# Reviewing a nanobody against a fungal inhibitor I9 domain

An isoleucine on a loop, with a methionine beside it and a phenylalanine nearby, gives this site a hydrophobic patch amid several acidic side chains. The target is an inhibitor I9 domain-containing protein from Ustilaginomycotina, possibly just one domain of it, and the binder is a 122-residue nanobody. All structures and outcomes here are in silico predictions, with nothing measured.

Target sequence: MAEHKPYMVIFKDGTPQSAIEEQKTKVQQAGGTIKQTFDSSIMKGFAATLPDSFAQELTTASVGGKHEHIEYVEPDSEVKTV

Starting nanobody: QVQLQESGGGLVQAGGSLRLSCAASGTIFRILRDGWYRQAPGKERELVASINSDGIINYADSVKGRFTISRDNAKNTVYLQMNSLKPEDTAVYYCAVFAALGRRPSDAYAYWGQGTQVTVSS

Here is the predicted structure of the unmutated complex.
Amino acid sequence: MAEHKPYMVIFKDGTPQSAIEEQKTKVQQAGGTIKQTFDSSIMKGFAATLPDSFAQELTTASVGGKHEHIEYVEPDSEVKTV
Amino acid sequence: QVQLQESGGGLVQAGGSLRLSCAASGTIFRILRDGWYRQAPGKERELVASINSDGIINYADSVKGRFTISRDNAKNTVYLQMNSLKPEDTAVYYCAVFAALGRRPSDAYAYWGQGTQVTVSS
Repeated sequence: MAEHKPYMVIFKDGTPQSAIEEQKTKVQQAGGTIKQTFDSSIMKGFAATLPDSFAQELTTASVGGKHEHIEYVEPDSEVKTV
Repeated sequence: QVQLQESGGGLVQAGGSLRLSCAASGTIFRILRDGWYRQAPGKERELVASINSDGIINYADSVKGRFTISRDNAKNTVYLQMNSLKPEDTAVYYCAVFAALGRRPSDAYAYWGQGTQVTVSS
């Protein structure tokens, strides 16, 4: 059974709202759940639980900024002090 | 909780320079993005410059080559150096910060300054 874990998905500046909503729909269709939306001019994105395989696909597609709309994906877990 | 204090605005002649500062105070775990926005009378607020936690910078086309955003992480302060100012740059300039207050990245919020007036005379 695929494990679901929390992730942040952050969009590039100027990403159309329609593209953001489309990505939310893809998350839900993959079995994920949107937990929180960030909808300020300074930062647009969402926190969601995602299957690990889908999160890996998004992360891989976004490496080096190559995704058209997603700036980055990161785990939404407690950050330990370095 | 988080408070932003802007400074450095004022009246300047065209071709001149100003440096805006925005100091963030309060309990902050991590700043995810800083930015400067501006709003001229009768216009929508627009992005001028932003810088994220990785140091990736974005400028509005109208200010590229003239404005420089920078950040002093030790002071939680973001700067906007504005050179070669034009009357069209006249606006209220707002500082914005997206900051995590806790160890989880999703424990993050947007904060806005009260704005500082920049007026460029011809």

Numbering runs sequentially along each chain rather than by an antibody scheme. Mutated positions always belong to the binder, and the residues they contact belong to the target. Each step is compared with the reference, the best design up to that point.

## 1. Positions 98 and 106

The first step changes F to L at position 98 and S to D at position 106, both in CDR3. F98 lies against the target's F38, I42 and M43, while S106 hydrogen-bonds to Q36 and D76.

The variant ranks far lower. The model cannot place it reliably, but leucine probably covers less of the hydrophobic patch, and aspartate may be repelled by D76.

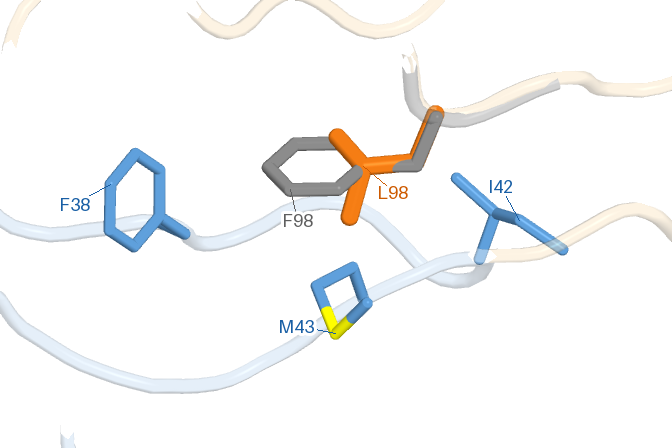
F to L at position 98, overlaid on the earlier pose, with the old side chain gray, the new one orange and target F38, I42 and M43 blue. These views use one predicted model apiece and draw its polar contacts as dashes; the text goes by what most predictions agree on, which may be fewer bonds.

## 2. Positions 50 and 54

CDR2 takes S to N at position 50 and D to Y at position 54. S50 hydrogen-bonds to target D13, and D54 has no lasting contact.

This design is expected to be a stronger binder and becomes the reference, carrying both mutations forward. N50 keeps the bond to D13. Y54 rests on Y72 and E74 and hydrogen-bonds to E74, so the gain plausibly reflects new contact and less negative charge near an acidic strand, though neither mutation is tested alone. Elsewhere, binder L32, I56 and F98 pick up M43, E71 and S40 respectively, while some packing on S41 and E74 goes.

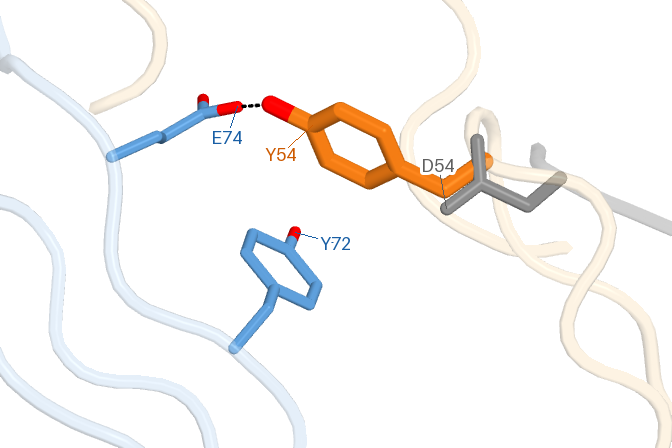
D to Y at position 54, with target Y72 and E74.

## 3. Positions 52 and 98

The mutations are N to P at position 52, in CDR2, and F to G at position 98. N52 hydrogen-bonds to target E71, and F98 spans F38, S40, I42 and M43.

The pair is expected to hurt badly, and no dependable pose emerges. Proline cannot donate the hydrogen bond, and glycine presumably leaves the patch uncovered.

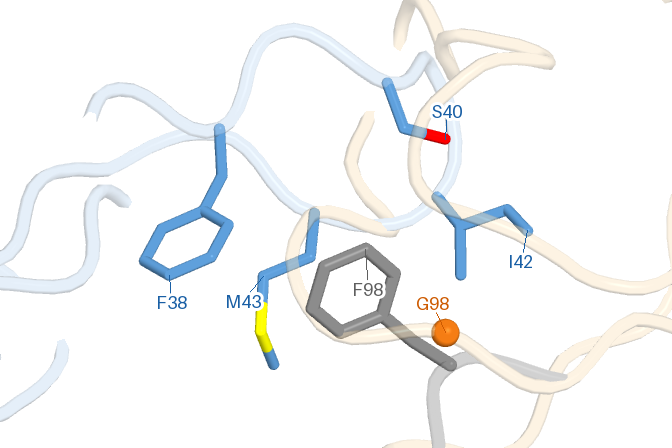
F to G at position 98, overlaid on the earlier pose, with target F38, S40, I42 and M43.

## 4. Positions 52 and 54

This step combines N to S at position 52 with Y to E at position 54. The old residues hydrogen-bond to the target's E71 and E74 respectively, and Y54 also leans on Y72 and E74.

It comes out far behind in the prediction. S52 only grazes E71, apparently too short to keep the bond. E54 still meets Y72 but puts a negative charge beside E74, a likely source of repulsion.

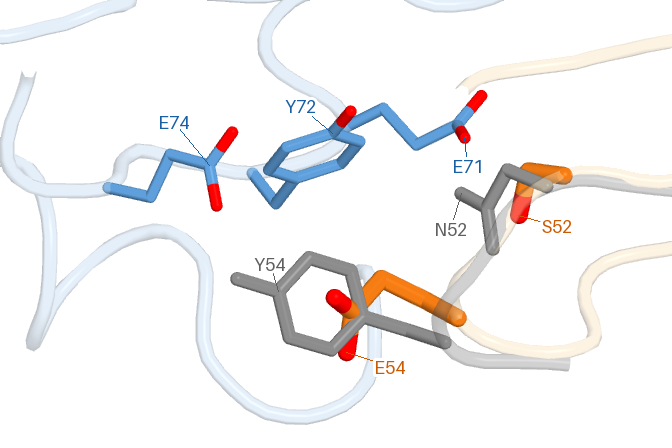
Y to E at position 54 and N to S at position 52, with target E71, Y72 and E74.

## 5. Positions 50, 99 and 102

N to S at position 50 replaces a hydrogen-bond partner of target D13. With it come A to I at position 99 and G to S at position 102, CDR3 residues with no stable target contact.

The variant underperforms heavily in silico, and its placement is uncertain. Contacts do not explain this, since serine bonds to D13 in the starting design. The other two mutations may disturb the shape of CDR3.

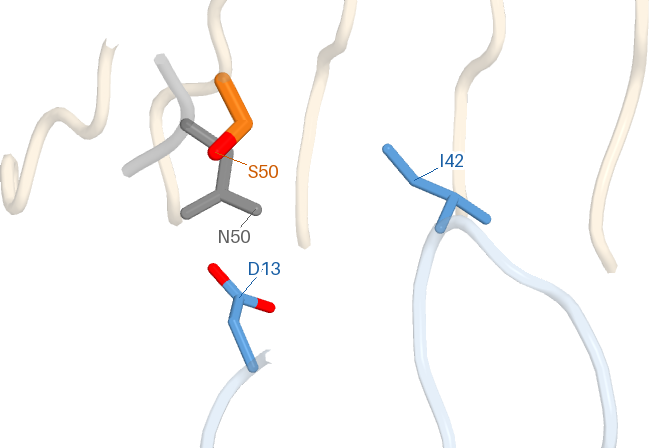
N to S at position 50, with target D13 and I42.

## 6. Positions 29, 98 and 105

Here the mutations are F to R at position 29 in CDR1, F to N at position 98, and P to L at position 105 in CDR3. F29 touches target V79, F98 covers the hydrophobic patch, and P105 sits against M8 and D76.

The result is expected to be a much weaker binder. R29 just brushes T81, N98 keeps only I42 and M43, and L105 keeps only M8. Binder R103 gains a salt bridge with E78, which seemingly cannot offset the thinner packing.

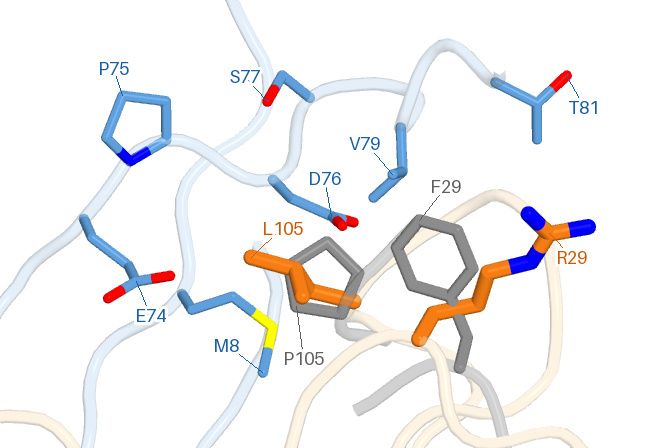
P to L at position 105 and F to R at position 29, with target M8, E74 to S77, V79 and T81.

## 7. Positions 29 and 98

F to P at position 29 accompanies F to R at position 98. The first ring contacts target V79, and the second F38, S40, I42 and M43.

The design ranks much lower, with no trustworthy pose. Arginine probably suits this mostly nonpolar spot poorly despite the acids elsewhere, and proline may distort CDR1.

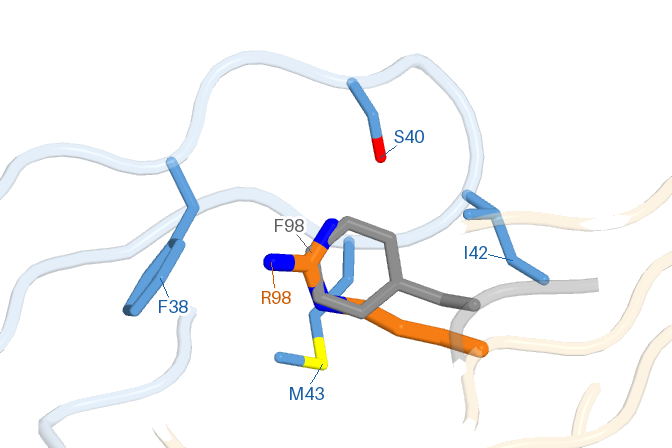
F to R at position 98, with target F38, S40, I42 and M43.

## 8. Positions 32, 98 and 103

This step makes L to V at position 32 in CDR1, F to L at position 98, and R to Y at position 103 in CDR3. L32 and F98 both touch target M43. R103 lies along E78 and V79, pairs backbones with V79 and hydrogen-bonds to T81.

The combination falls far behind in the prediction, and the model settles on no clear pose. Shrinking two side chains around M43 may loosen the packing, while the tyrosine's part is unknown.

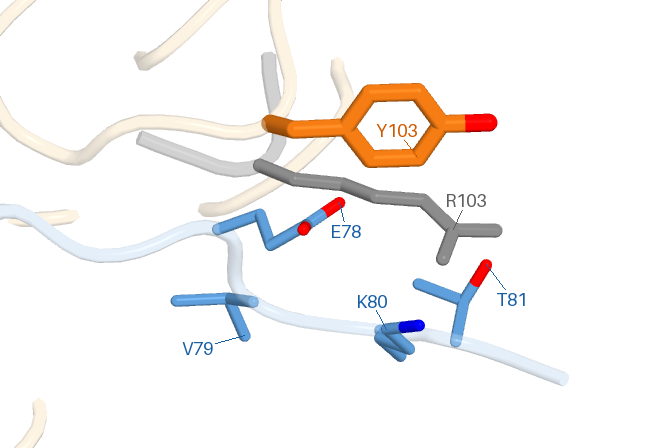
R to Y at position 103, with target E78, V79, K80 and T81.

## 9. Positions 32 and 54

L to K at position 32 is paired with Y to W at position 54. L32 contacts target M43, while Y54 meets Y72 and hydrogen-bonds to E74.

Together they are expected to hurt considerably. K32 trades M43 for a salt bridge with E74, and W54 keeps Y72 but loses E74. Binder contacts with S40, E71 and E78 also lapse. The new ion pair apparently does not repay the lost packing and hydrogen bond.

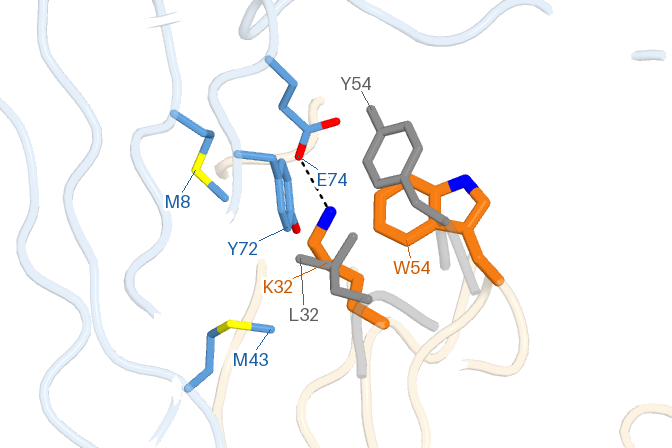
L to K at position 32 and Y to W at position 54, with target M8, M43, Y72 and E74.

## 10. Positions 33, 56 and 103

The mutations are R to M at position 33 in CDR1, I to N at position 56 in CDR2, and R to N at position 103. R33 forms salt bridges with target D13 and E71, bonds to the I42 backbone and lies on I42 and M43. I56 rests on E71, and R103 runs from E78 to T81.

The variant underperforms by a wide margin in silico. M33 retains the packing but none of the polar contacts. N56 adds a hydrogen bond to E71, and N103 bonds to E78 and stays paired with V79 but loses T81. The two missing salt bridges are the likeliest cost.

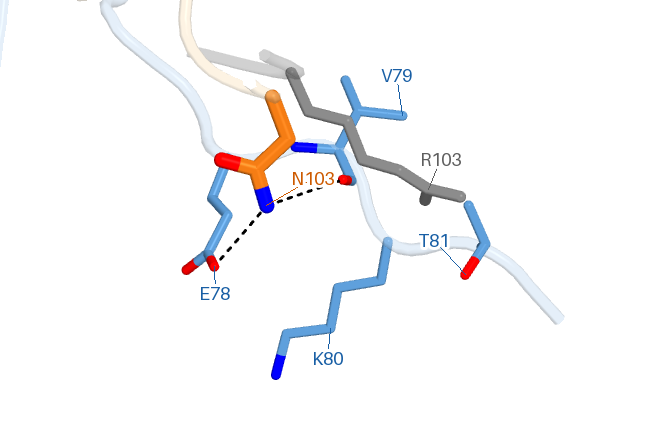
R to N at position 103, with target E78, V79, K80 and T81.

## 11. Positions 33, 54 and 105

This step makes R to Y at position 33, Y to F at position 54 and P to F at position 105. R33 bridges target D13 and E71, Y54 bonds to E74, and P105 contacts M8 and D76.

Much weaker binding is expected, and the pose is unresolved. Losing the charge and the hydroxyl probably leaves three target acids less well partnered, and a bulky ring may not fit in the proline's place.

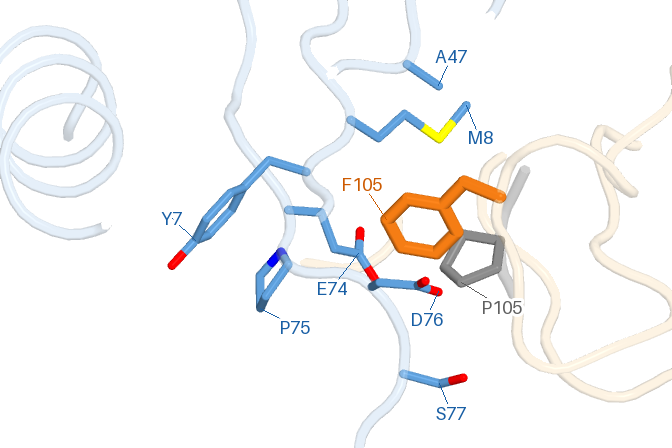
P to F at position 105, with target Y7, M8, A47 and E74 to S77.

## 12. Positions 56, 97 and 111

I to E at position 56 comes with two CDR3 mutations, V to E at position 97 and Y to H at position 111. I56 lies against target E71, and the other two only skim I42.

The design ranks far lower. E97 and H111 remain marginal contacts, but E56 brings its negative charge close to E71, so repulsion is a likely contributor. Binder L47 also loses its packing on D13, as does Y54 on E74.

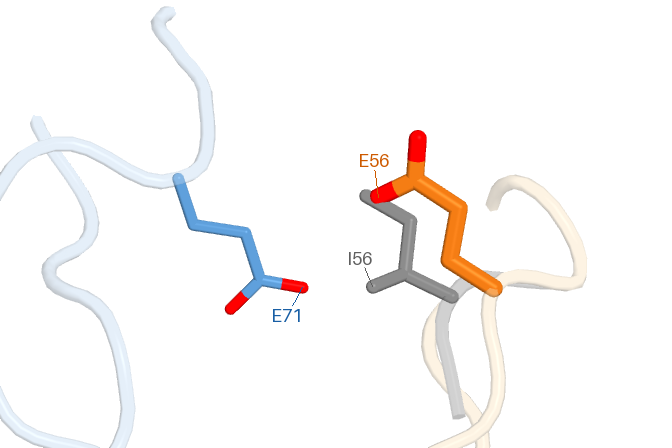
I to E at position 56, with target E71.

## 13. Positions 32, 50 and 96

The step combines L to V at position 32, N to G at position 50 and A to K at position 96, at the base of CDR3. The old residues contact the target's M43, D13 and I42 respectively.

It comes out far behind in the prediction, without a credible pose. Lysine may be too large and charged for the space beside I42, glycine has no side chain to offer D13, and valine may fall short of M43.

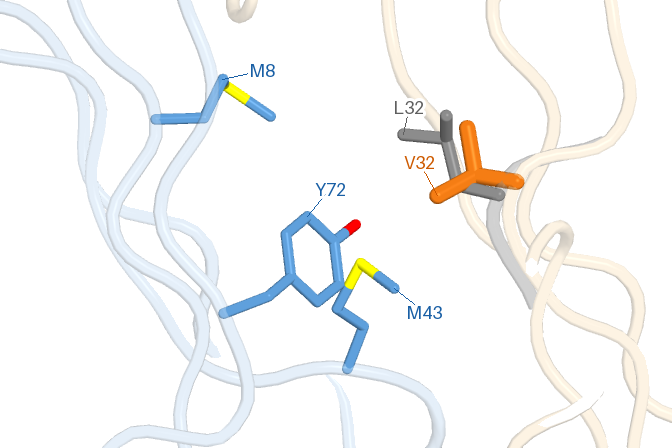
L to V at position 32, overlaid on the earlier pose, with target M8, M43 and Y72.

## 14. Positions 56 and 106

I to Q at position 56 joins S to T at position 106. I56 touches target E71, while S106 hydrogen-bonds to Q36 and D76.

These mutations are expected to hurt substantially. Q56 makes only glancing contacts, and T106 leans on K35 and Q36 without the serine's hydrogen bonds. Binder R103 gains a salt bridge with E78 but loses its backbone pairing with V79, and R104 loses a bond to the D76 backbone. Threonine's extra methyl group may push CDR3 out of alignment.

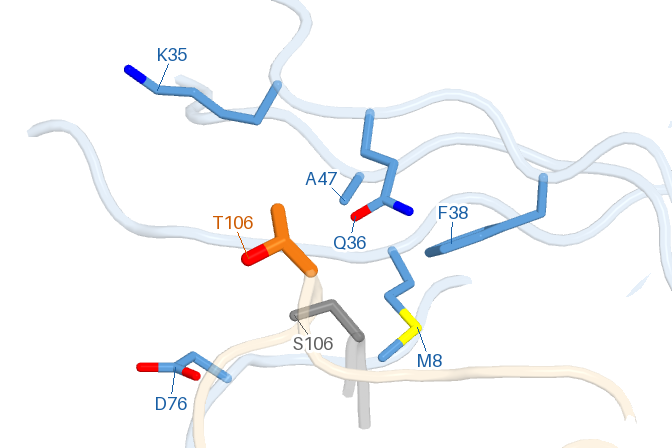
S to T at position 106, with target M8, K35, Q36, F38, A47 and D76.

## 15. Positions 58, 98 and 103

The mutations are N to H at position 58 in CDR2, F to Y at position 98 and R to L at position 103. N58 hydrogen-bonds to target D13, F98 covers the hydrophobic patch, and R103 contacts E78, V79 and T81.

This variant outperforms the reference in silico and replaces it, with all three mutations retained. H58 rests against D13, Y98 keeps every contact of the phenylalanine, and L103 preserves the E78 packing and V79 backbone pairing. The bond to T81 goes, as does binder F29's contact with V79. The key geometry seems intact, but the contacts do not account for the gain.

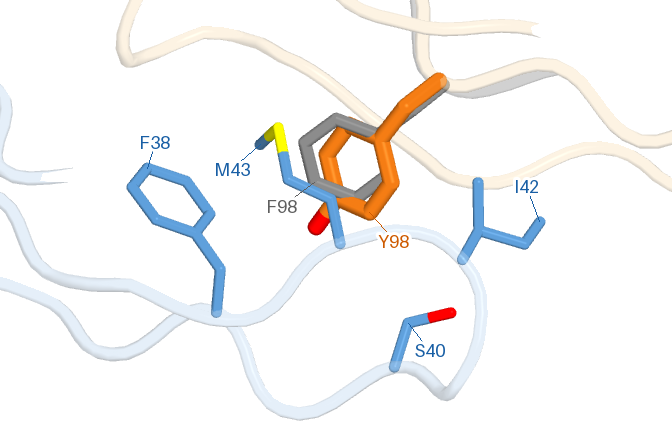
F to Y at position 98, with target F38, S40, I42 and M43.

## 16. Positions 50, 54 and 105

This step makes N to S at position 50, Y to F at position 54 and P to L at position 105. N50 bonds to target D13, Y54 touches Y72 and bonds to E74, and P105 meets M8 and D76.

The design is expected to be a far weaker binder. S50 still bonds to D13, and L105 touches M8 and E74 with a backbone bond to D76. F54 keeps Y72 but cannot bond to E74. The missing hydroxyl and the loss of proline's rigidity are both plausible causes.

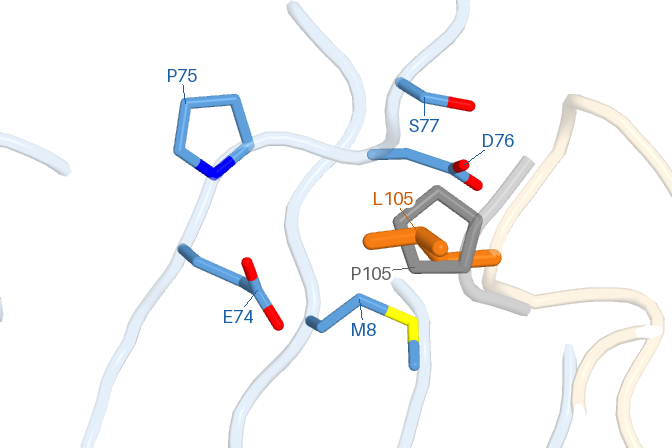
P to L at position 105, with target M8 and E74 to S77.

## 17. Positions 33, 98 and 104

R to I at position 33 and Y to V at position 98 come with R to L at position 104, in CDR3. R33 bridges target D13 and E71 and bonds to the F11 and I42 backbones. Y98 covers the patch, and R104 lies against E78.

The variant ranks much lower and cannot be positioned with confidence. It probably suffers from losing both the central polar network and the aromatic cover.

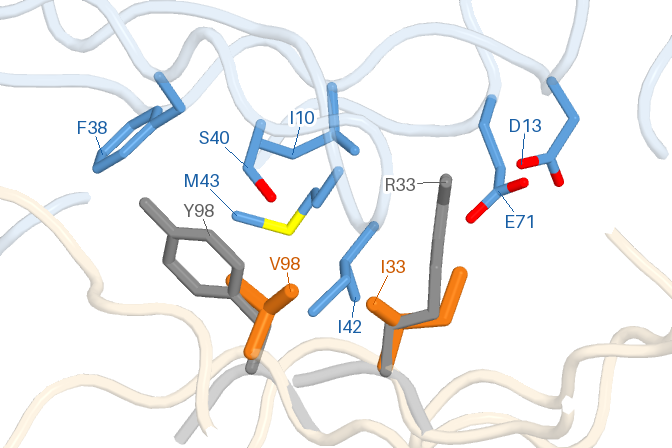
R to I at position 33 and Y to V at position 98, overlaid on the earlier pose, with target I10, D13, F38, S40, I42, M43 and E71.

## 18. Positions 30 and 98

R to K at position 30, in CDR1, is paired with Y to F at position 98. R30 forms a salt bridge with target E74, and Y98 contacts F38, S40, I42 and M43.

The pair underperforms in silico, a clear loss but not a large one. K30 and F98 reproduce the old contacts, and binder F29 regains V79, so the contacts offer no explanation. Arginine's broader charged group or tyrosine's hydroxyl could matter, but this step cannot separate them.

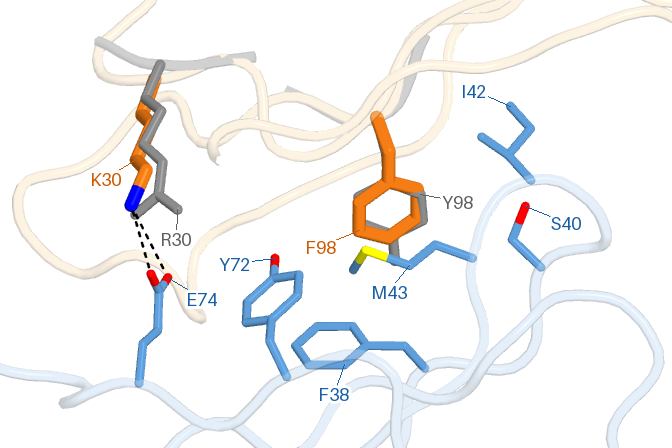
Y to F at position 98 and R to K at position 30, with target F38, S40, I42, M43, Y72 and E74.

## 19. Positions 32 and 98

The mutations are L to N at position 32 and Y to S at position 98. Both old residues touch target M43, and Y98 also reaches F38, S40 and I42.

The design lands far behind in the prediction, and its pose shifts. N32 hardly reaches M43 or Y72, S98 keeps only M43, and binder I56 and H58 let go of E71 and D13. Small polar side chains seem unable to hold the nanobody on the patch.

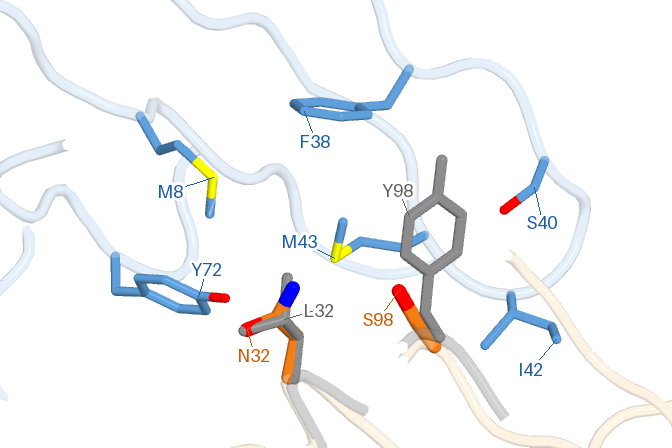
Y to S at position 98 and L to N at position 32, with target M8, F38, S40, I42, M43 and Y72.

## The resulting design

The best design is the one from step 15, which ranks far higher than the start and has a confidently predicted interface. It carries S to N at position 50, D to Y at position 54, N to H at position 58, F to Y at position 98 and R to L at position 103.

Final nanobody: QVQLQESGGGLVQAGGSLRLSCAASGTIFRILRDGWYRQAPGKERELVANINSYGIIHYADSVKGRFTISRDNAKNTVYLQMNSLKPEDTAVYYCAVYAALGLRPSDAYAYWGQGTQVTVSS

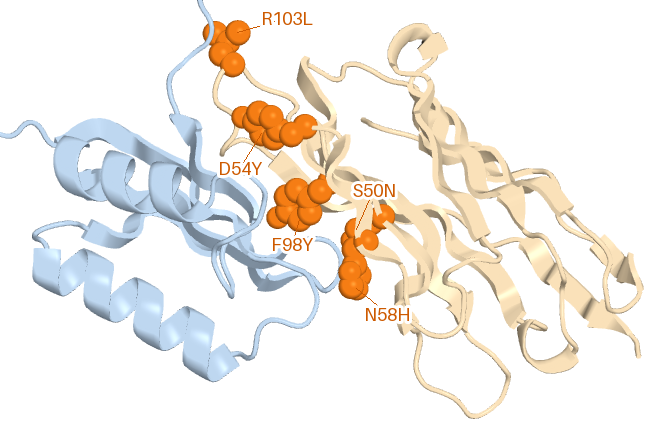
The whole final complex, with the target pale blue, the binder pale orange and side chains that differ from the start as orange spheres.

## What this target wants

Every step changes several residues, so preferences at single positions are inferences. At the hydrophobic patch, the predictions favor an aromatic ring at binder position 98, tyrosine or phenylalanine, over target F38, I42 and M43. Leucine at position 32 and a small alanine at position 96 complete the cover.

Against the target's acids, they favor positive charges and hydrogen-bond donors: R33 between D13 and E71, R30 and Y54 at E74, N52 at E71 and N50 at D13. Along CDR3, they favor P105 against M8, S106 bonded to Q36 and D76, and backbone pairing between position 103 and V79, which does not require arginine.

The predictions argue against acidic side chains near E71, E74 or D76, against nonaromatic residues at position 98, and against giving up the charge at position 33 or the hydroxyl at position 54. A new salt bridge is not expected to make up for lost packing or backbone hydrogen bonds.